# Stepwise substitutions in a minibinder against a GIY-YIG protein

The target was a GIY-YIG domain-containing protein from Bacillota.

Target sequence: MNETIINIDWNGPYTLNDLSDIQDDNVDYGVYQIYGAHPIYGAEKLLYIGKADKQTFGTRISQEGWDSNSDANGLKIYVGWLTGKIPTEEQWSKEISLAEKLLIYSHKPAYNSQSIKQVNDKDLLSIHVLNWGKYRDLMPEVSGMRWTSKFELPRYQLDKVLDLYNTTDNS

Starting binder sequence: GFHYLESFDYAFRNKKDPNKYYKAQVLVYLDDDDPDEVLLRIYIRDANSSTLVYALFVPKKEYKKSIDELMDRIIEKQN

Co-folded model of the target and the binder:
Amino acid sequence: MNETIINIDWNGPYTLNDLSDIQDDNVDYGVYQIYGAHPIYGAEKLLYIGKADKQTFGTRISQEGWDSNSDANGLKIYVGWLTGKIPTEEQWSKEISLAEKLLIYSHKPAYNSQSIKQVNDKDLLSIHVLNWGKYRDLMPEVSGMRWTSKFELPRYQLDKVLDLYNTTDNS
Amino acid sequence: GFHYLESFDYAFRNKKDPNKYYKAQVLVYLDDDDPDEVLLRIYIRDANSSTLVYALFVPKKEYKKSIDELMDRIIEKQN
């Protein structure tokens, strides 16, 4: 099975007053997280995960009405750029969408729909999302694959790294 | 199955080319079927977004020491 690794470099925090800092039409696309006060769960909670694949982070977030939120001045925004080879525009938008879906399913942010459907997209089954940098409350790896035993785990690129491993008695 | 336990982040550079940076994550998973081992998944990337995936099992006892020794050897090999 061919697996796809989506690397996301996270940075923040930004506030609603900082959206022009993440509004570069050439680069400012990917996934984002919004943190703030939740009336039940308390302060500094993951409220929302979204994507910016056709508009920049700053444009997309400015249009979603967060300035009407009762905690608007306290919201903290973290943005995640997909790094690495720049695929075709369609592949880039596809990867942003897959990453968003997997992150939402795995973390169930408070203001995303609680009726999140099962992971039905077959493309998610081969996806690993790796979160780097300031990823806050996200898991550093979120995988669409299920691992049930060590004999069922796929292995990648073992040949050269095994040479390093085989020269030690400590494993 | 496996359950995620924790992760460790590394950053290091090529000593001969200071513009080459590497980032690594070591992810630790508990093995539900073998209480004496943990699964390590190691991701290494550079500016080109190439990711080297390495999976191995180490003894659960003192696995952090095993990670330190393994990463020291990986970093040394990159130099």

All structures and binding outcomes described here were predicted by computer, not measured.

## Step 1: K77F

K77, on the binder's helix, rested against target L164 and was replaced with phenylalanine. The substitution was predicted to be neutral, so the starting design remained the parent sequence. The ring met target T167 instead, apparently trading one modest contact for another.

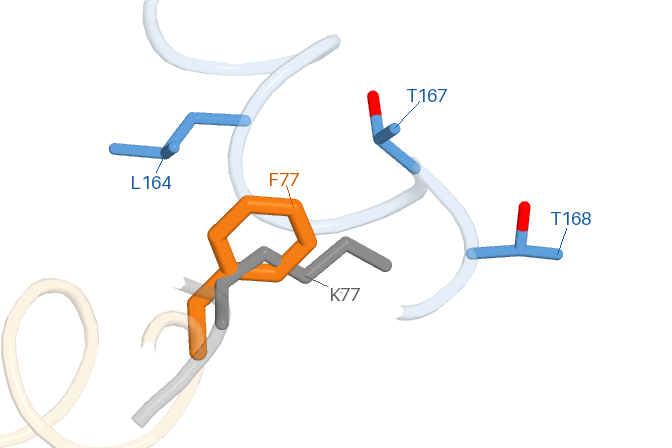
K77F, with the old side chain in gray, the new one in orange, and target L164, T167 and T168 in blue. In every panel, a dashed line is a polar contact in that particular model; only those that persist from model to model count as bonds in the text.

## Step 2: F2W, Y4V and N48Q

In the binder's first strand, F2 lay against target W147 and S149, and Y4 against target M139 and P140. Binder loop residue N48 grazed target G84 and K85. Changing all three gave a large predicted loss, and the variant was dropped. It could not be placed reliably on the target. Valine may have been too short to replace the Y4 ring, or tryptophan too bulky for position 2.

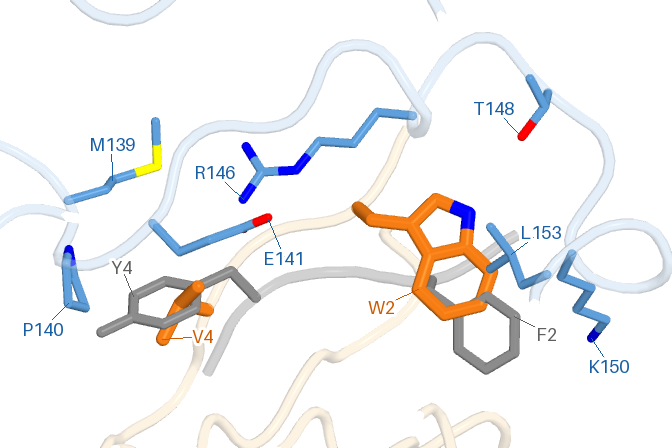
F2W and Y4V near target M139, P140, R146 and T148.

## Step 3: S7M, L27R and F57D

Three binder strands were altered at once. S7 had touched target P140, L27 had covered target P140 and E141, and F57 had leaned on target K150 and L153. The combination was predicted to be strongly deleterious and was not kept. No dependable binding geometry emerged. Although arginine and aspartate could in principle pair with target E141 and K150, burying charges in place of nonpolar contacts probably cost more than it returned.

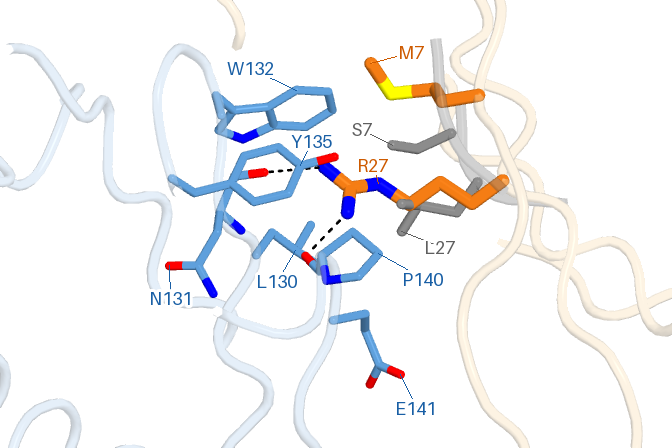
L27R and S7M with target L130, W132, P140 and E141.

## Step 4: D33H

Histidine replaced binder D33, a loop residue that only brushed target T148 and S149. The predicted effect was neutral, leaving the parent sequence unchanged. H33 still skimmed target T148, while the binder shifted, separating its S7 from target P140 and its Y43 from target I5. Those contacts seemed dispensable here.

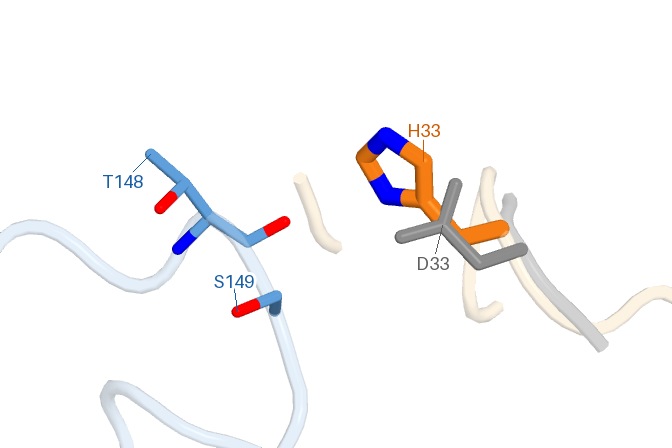
D33H beside target T148 and S149.

## Step 5: A24G, Y29L and Y43F

Binder Y29 and Y43, on the second and third strands, both hydrogen-bonded to target E141. Y29 also contacted target W147, Y43 met target I5 and L130, and A24 lightly touched target W132. A predicted loss ruled out the triple substitution. Its placement was uncertain, but neither leucine nor phenylalanine has a hydroxyl to offer target E141, and glycine may also have loosened the strand.

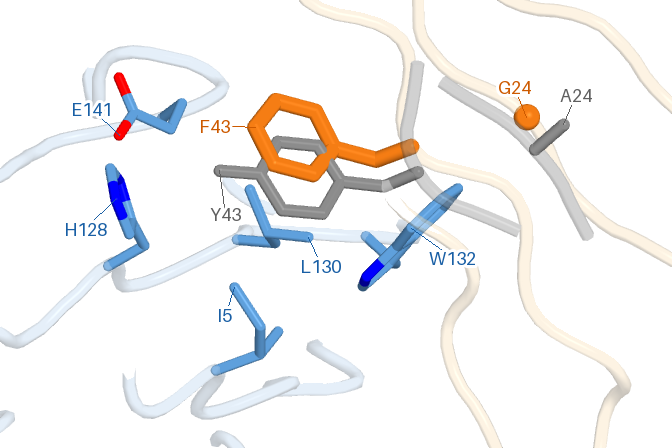
Y43F and A24G among target I5, L130, W132 and E141.

## Step 6: L39Y and R73N

L39, in the binder's third strand, sat against target L153, while R73 on the helix scarcely reached target T168. This pair was discarded after a large predicted loss. The model settled on no trustworthy complex. Tyrosine may have crowded a space suited to leucine, although a contribution from R73N could not be excluded.

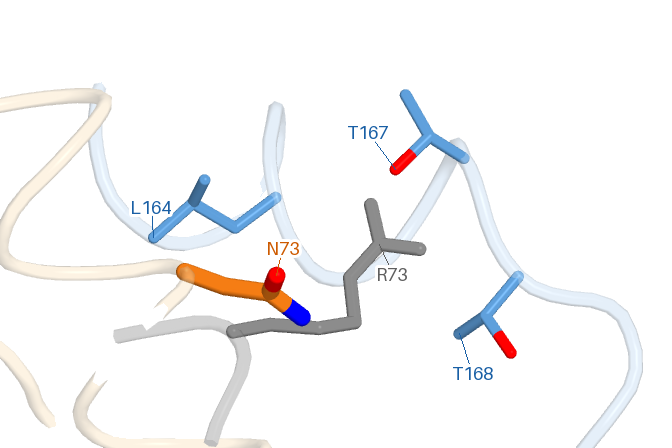
R73N, with the variant laid onto the earlier design's pose, near target L164, T167 and T168.

## Step 7: A24V, N48E and S49G

These binder residues made only glancing contacts: A24 with target W132, N48 with target G84 and K85, and S49 with target N7, T83 and G84. Together the substitutions were predicted to be neutral, and the parent sequence stood. V24 and E48 stayed marginal, and a new hydrogen bond from the G49 backbone to target N7 brought no evident net advantage.

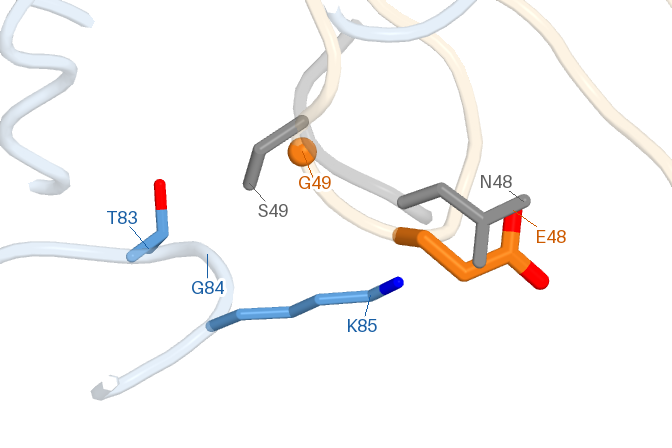
S49G and N48E by target T83, G84 and K85.

## Step 8: Q25M

Q25, in the binder's second strand, lay against target W132 and hydrogen-bonded to the backbone of target N131. Methionine produced a large predicted gain and entered the parent sequence. M25 gave up the hydrogen bond but contacted both W132 and P140 of the target. A flexible, nonpolar side chain probably suited these rings better than an amide, whose hydrogen bond must repay the cost of shedding water.

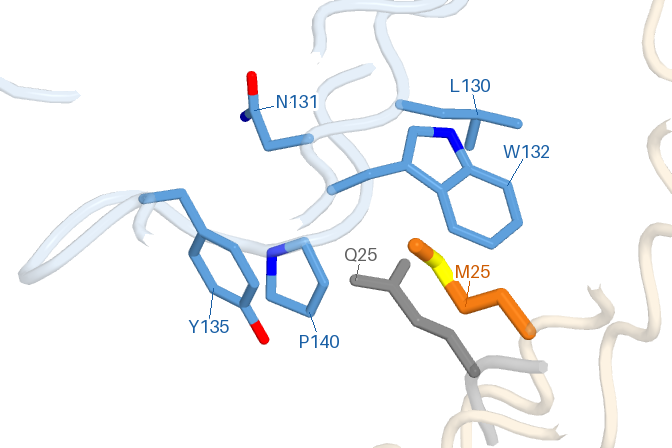
Q25M with target L130, N131, W132 and P140.

## Step 9: L39E and P59L

Binder L39, the partner of target L153, became glutamate, and P59, which had no stable target contact, became leucine. The prediction was strongly deleterious, so neither was retained. Neither new residue held a contact, and the binder moved, breaking the salt bridges from its D34 and E37 to target K150. As with tyrosine earlier, a poor match to target L153 was a plausible cause.

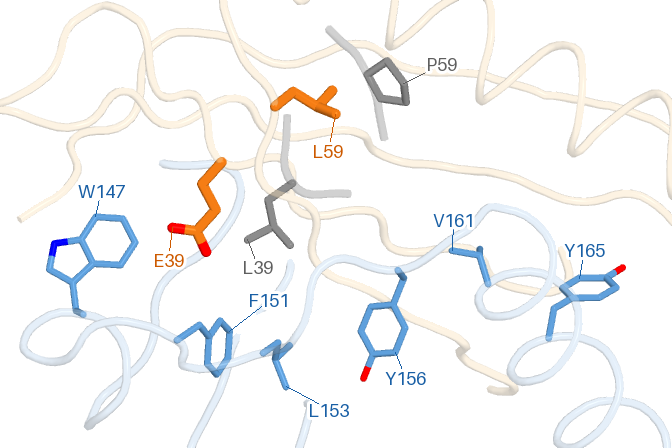
L39E and P59L with target W147, F151, L153 and Y156.

## Step 10: R41F

R41, in the binder's third strand, formed a salt bridge with target E141 and lay along target W147. Phenylalanine alone caused a large predicted loss and was rejected. In a shifted complex, F41 reached target H128, M145 and Y156, while binder F2 left target W147. The new packing apparently could not make up for the lost charge pairing.

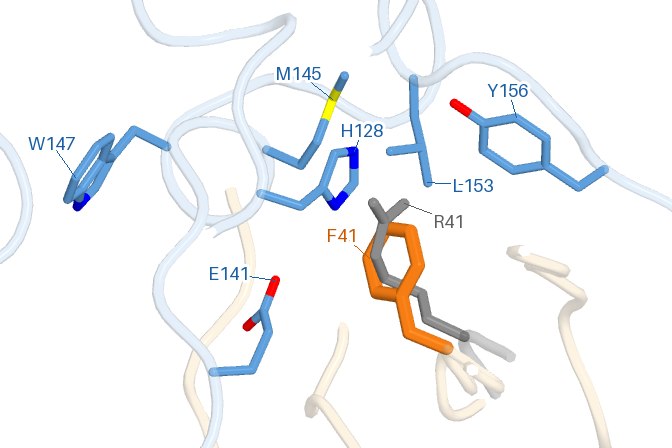
R41F amid target H128, E141, M145, W147 and Y156.

## Step 11: L27N, A55Q and L56G

Binder L27 covered target P140 and E141. On the fourth strand, A55 grazed target P154 and L56 contacted target V161. The three substitutions were predicted to be strongly deleterious and were set aside. N27 kept target P140 and hydrogen-bonded to target E141, but Q55 only brushed target I5, G56 held no contact, and the salt bridges to target K150 disappeared. Removing two leucines likely cost both packing and strand stability.

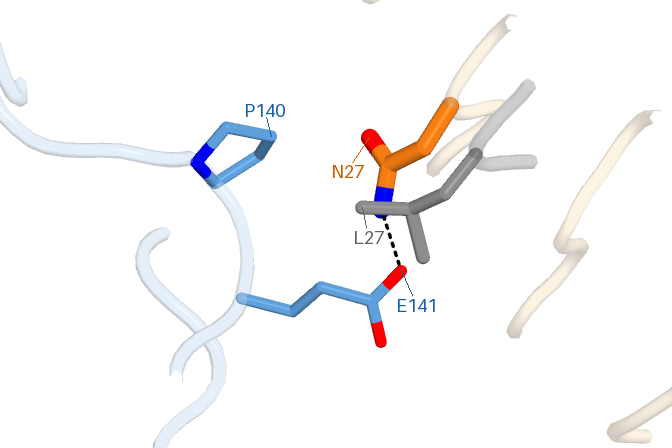
L27N against target P140 and E141.

## Step 12: S66T and L70F

On the binder's helix, S66 had no lasting target contact and L70 just reached target L164. Neither gain nor loss was predicted for the pair, and the parent sequence was kept. T66 remained unengaged, while F70 settled against target L158, suggesting that extra bulk here added little.

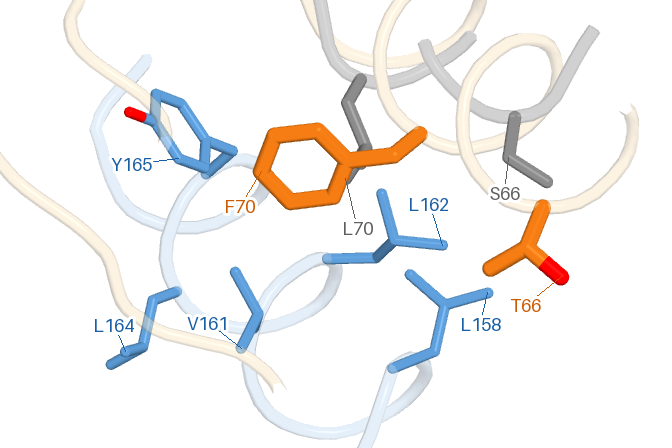
L70F and S66T near target L158, V161, L164 and Y165.

## Step 13: I44L, S49G and A55Q

Binder I44, on the third strand, made no persistent target contact, while S49 and A55 on the fourth skimmed target N7 and P154, respectively. The set was predicted to be beneficial, and all three joined the parent sequence. The binder repositioned, with Q55 lying against target L153 and hydrogen-bonding to the backbone of target P154. Binder M25 also reached target L130, whereas L44 and G49 gained no direct contacts. Glutamine's reach offered a possible explanation, but A55Q was never tested alone and had also been part of the predicted loss in step 11.

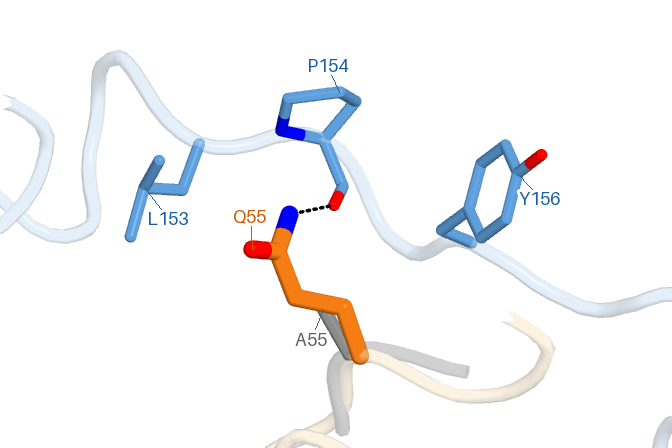
A55Q alongside target L153, P154 and Y156.

## Step 14: L70A

Binder L70, now in faint contact with target L164 and Y165, was shortened to alanine. This was predicted to be neutral and was not adopted. A70 grazed target L158, and some contacts elsewhere rearranged. With both larger and smaller residues tolerated, position 70 appeared to contribute little.

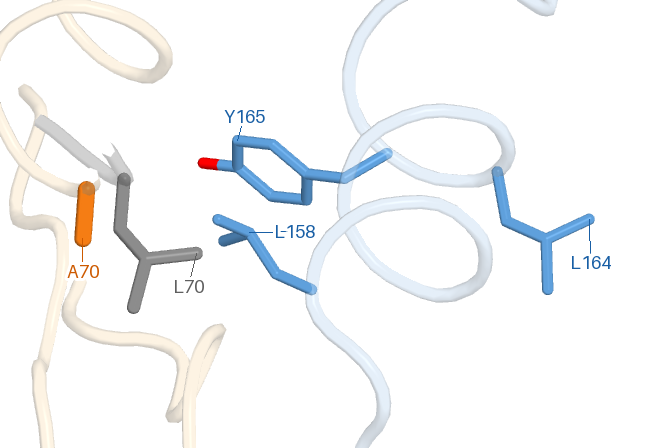
L70A near target L158, L164 and Y165.

## Step 15: F2L and D9V

In the binder's first strand, F2 now contacted target M145, R146, S149 and L153, with backbone hydrogen bonding to R146. The binder's D9 had no regular target partner. A predicted gain carried both substitutions into the parent sequence. V9 met target W132, and after a shift, binder L2, Y29 and R41 all lay against target W147. Valine may have extended the nonpolar patch around binder M25, and leucine may have fitted better beside target W147, but their effects were not separated.

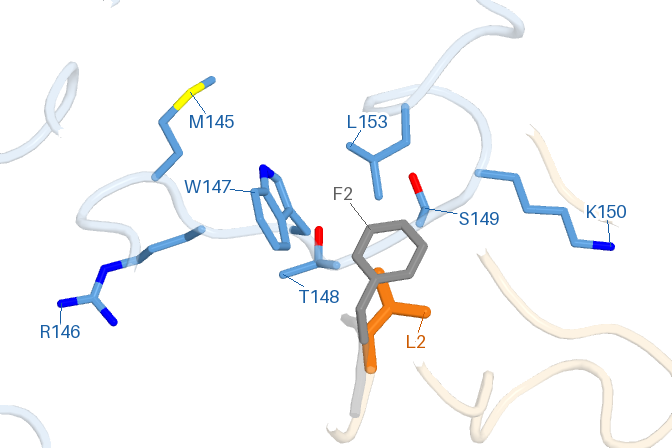
F2L with target M145, R146, W147, S149 and L153.

## Step 16: L39P and A47V

Binder L39 still rested on target L153, and A47, in a loop, brushed target G84. The substitutions were predicted to be deleterious and went no further. P39 lost the contact, V47 only skimmed target T83, and binder Y29 parted from target W147. Proline lacks a backbone amide hydrogen, so it may have distorted the strand as well as removing leucine's packing.

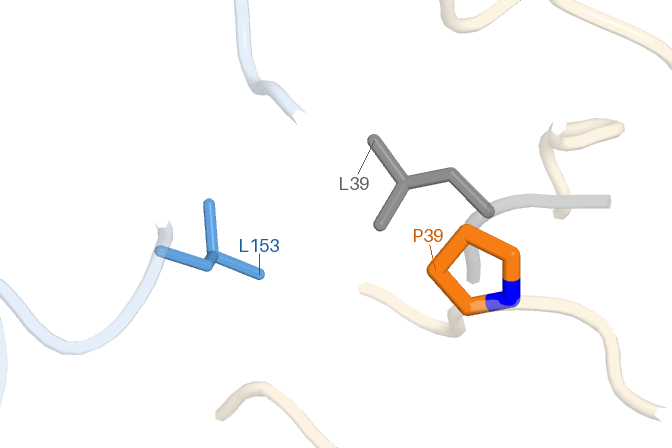
L39P opposite target L153.

## Step 17: Y4F, N48E and Q78N

Binder Y4 lay on target M139 and P140, N48 shared a backbone hydrogen bond with target K85, and Q78 on the helix grazed target L162, Y165 and N166. With a neutral prediction, the parent sequence stayed as it was. F4 preserved the packing, E48 kept the backbone bond and leaned on target K85, and N78 remained peripheral. The ring at position 4 therefore seemed sufficient without its hydroxyl.

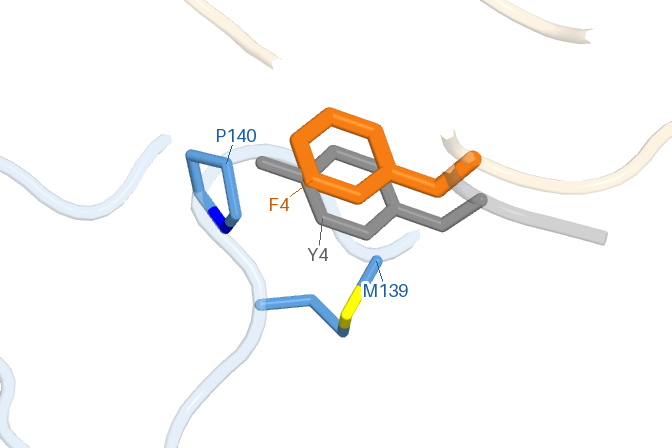
Y4F against target M139 and P140.

## Step 18: Y29N and L44T

Binder Y29 hydrogen-bonded to target E141 and contacted target W147, while L44 had come to rest on target Y165. Replacing both with smaller polar residues brought a large predicted loss, and neither was kept. N29 barely reached target T148 and S149, T44 held no contact, and binder V9 and M25 slipped off target W132. Losing these supports probably unseated the sheet, consistent with step 5, which also removed Y29.

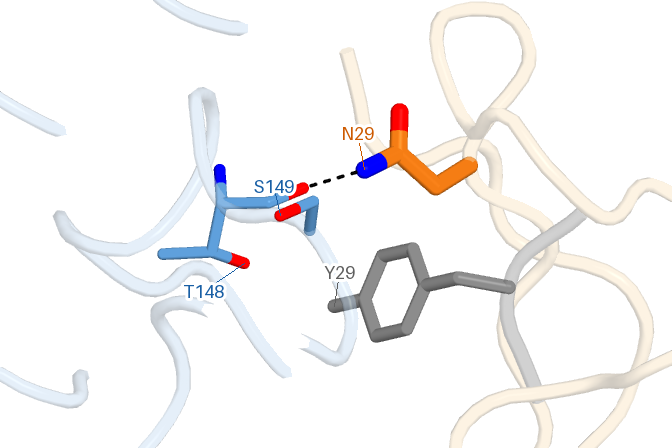
Y29N, with the old binder laid onto the new pose, near target T148 and S149.

## The final design and what the predictions favor

The best design carried F2L, D9V, Q25M, I44L, S49G and A55Q. It showed a large predicted gain over the start, with a confidently modelled interface.

Final binder sequence: GLHYLESFVYAFRNKKDPNKYYKAMVLVYLDDDDPDEVLLRIYLRDANGSTLVYQLFVPKKEYKKSIDELMDRIIEKQN

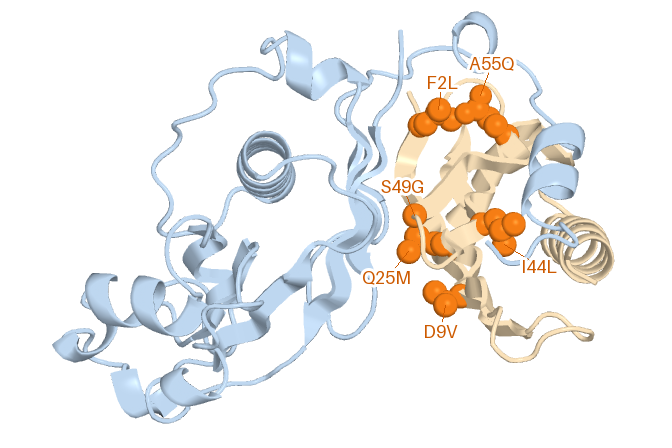
The whole final complex, with the target in pale blue, the binder in pale orange and side chains that differ from the start as orange spheres.

The predictions favor nonpolar side chains over target L130, W132 and P140. Methionine at binder position 25 has the clearest support, accompanied by V9, L27 and an aromatic ring at position 4. Target E141 appears to need polar partners, above all binder R41, along with the hydroxyls of Y29 and Y43. Binder L2, Y29 and R41 together cover target W147.

Around target L153, the favored binder residues are L39, F57 and Q55, with binder D34 and E37 pairing with target K150. Binder V53 and Q55 also form backbone hydrogen bonds with target L158 and Y156. Apart from positions 25 and 41, these preferences rest on grouped substitutions or modelled contacts alone.

The predictions argue against trading binder R41 for a nonpolar ring, shrinking Y29, putting polar or charged residues at 27, 39 or 57, and placing tyrosine or proline at 39. The substitutions tried at binder positions 33, 70 and 77 offered no predicted benefit, so the strand positions facing the target deserve attention first.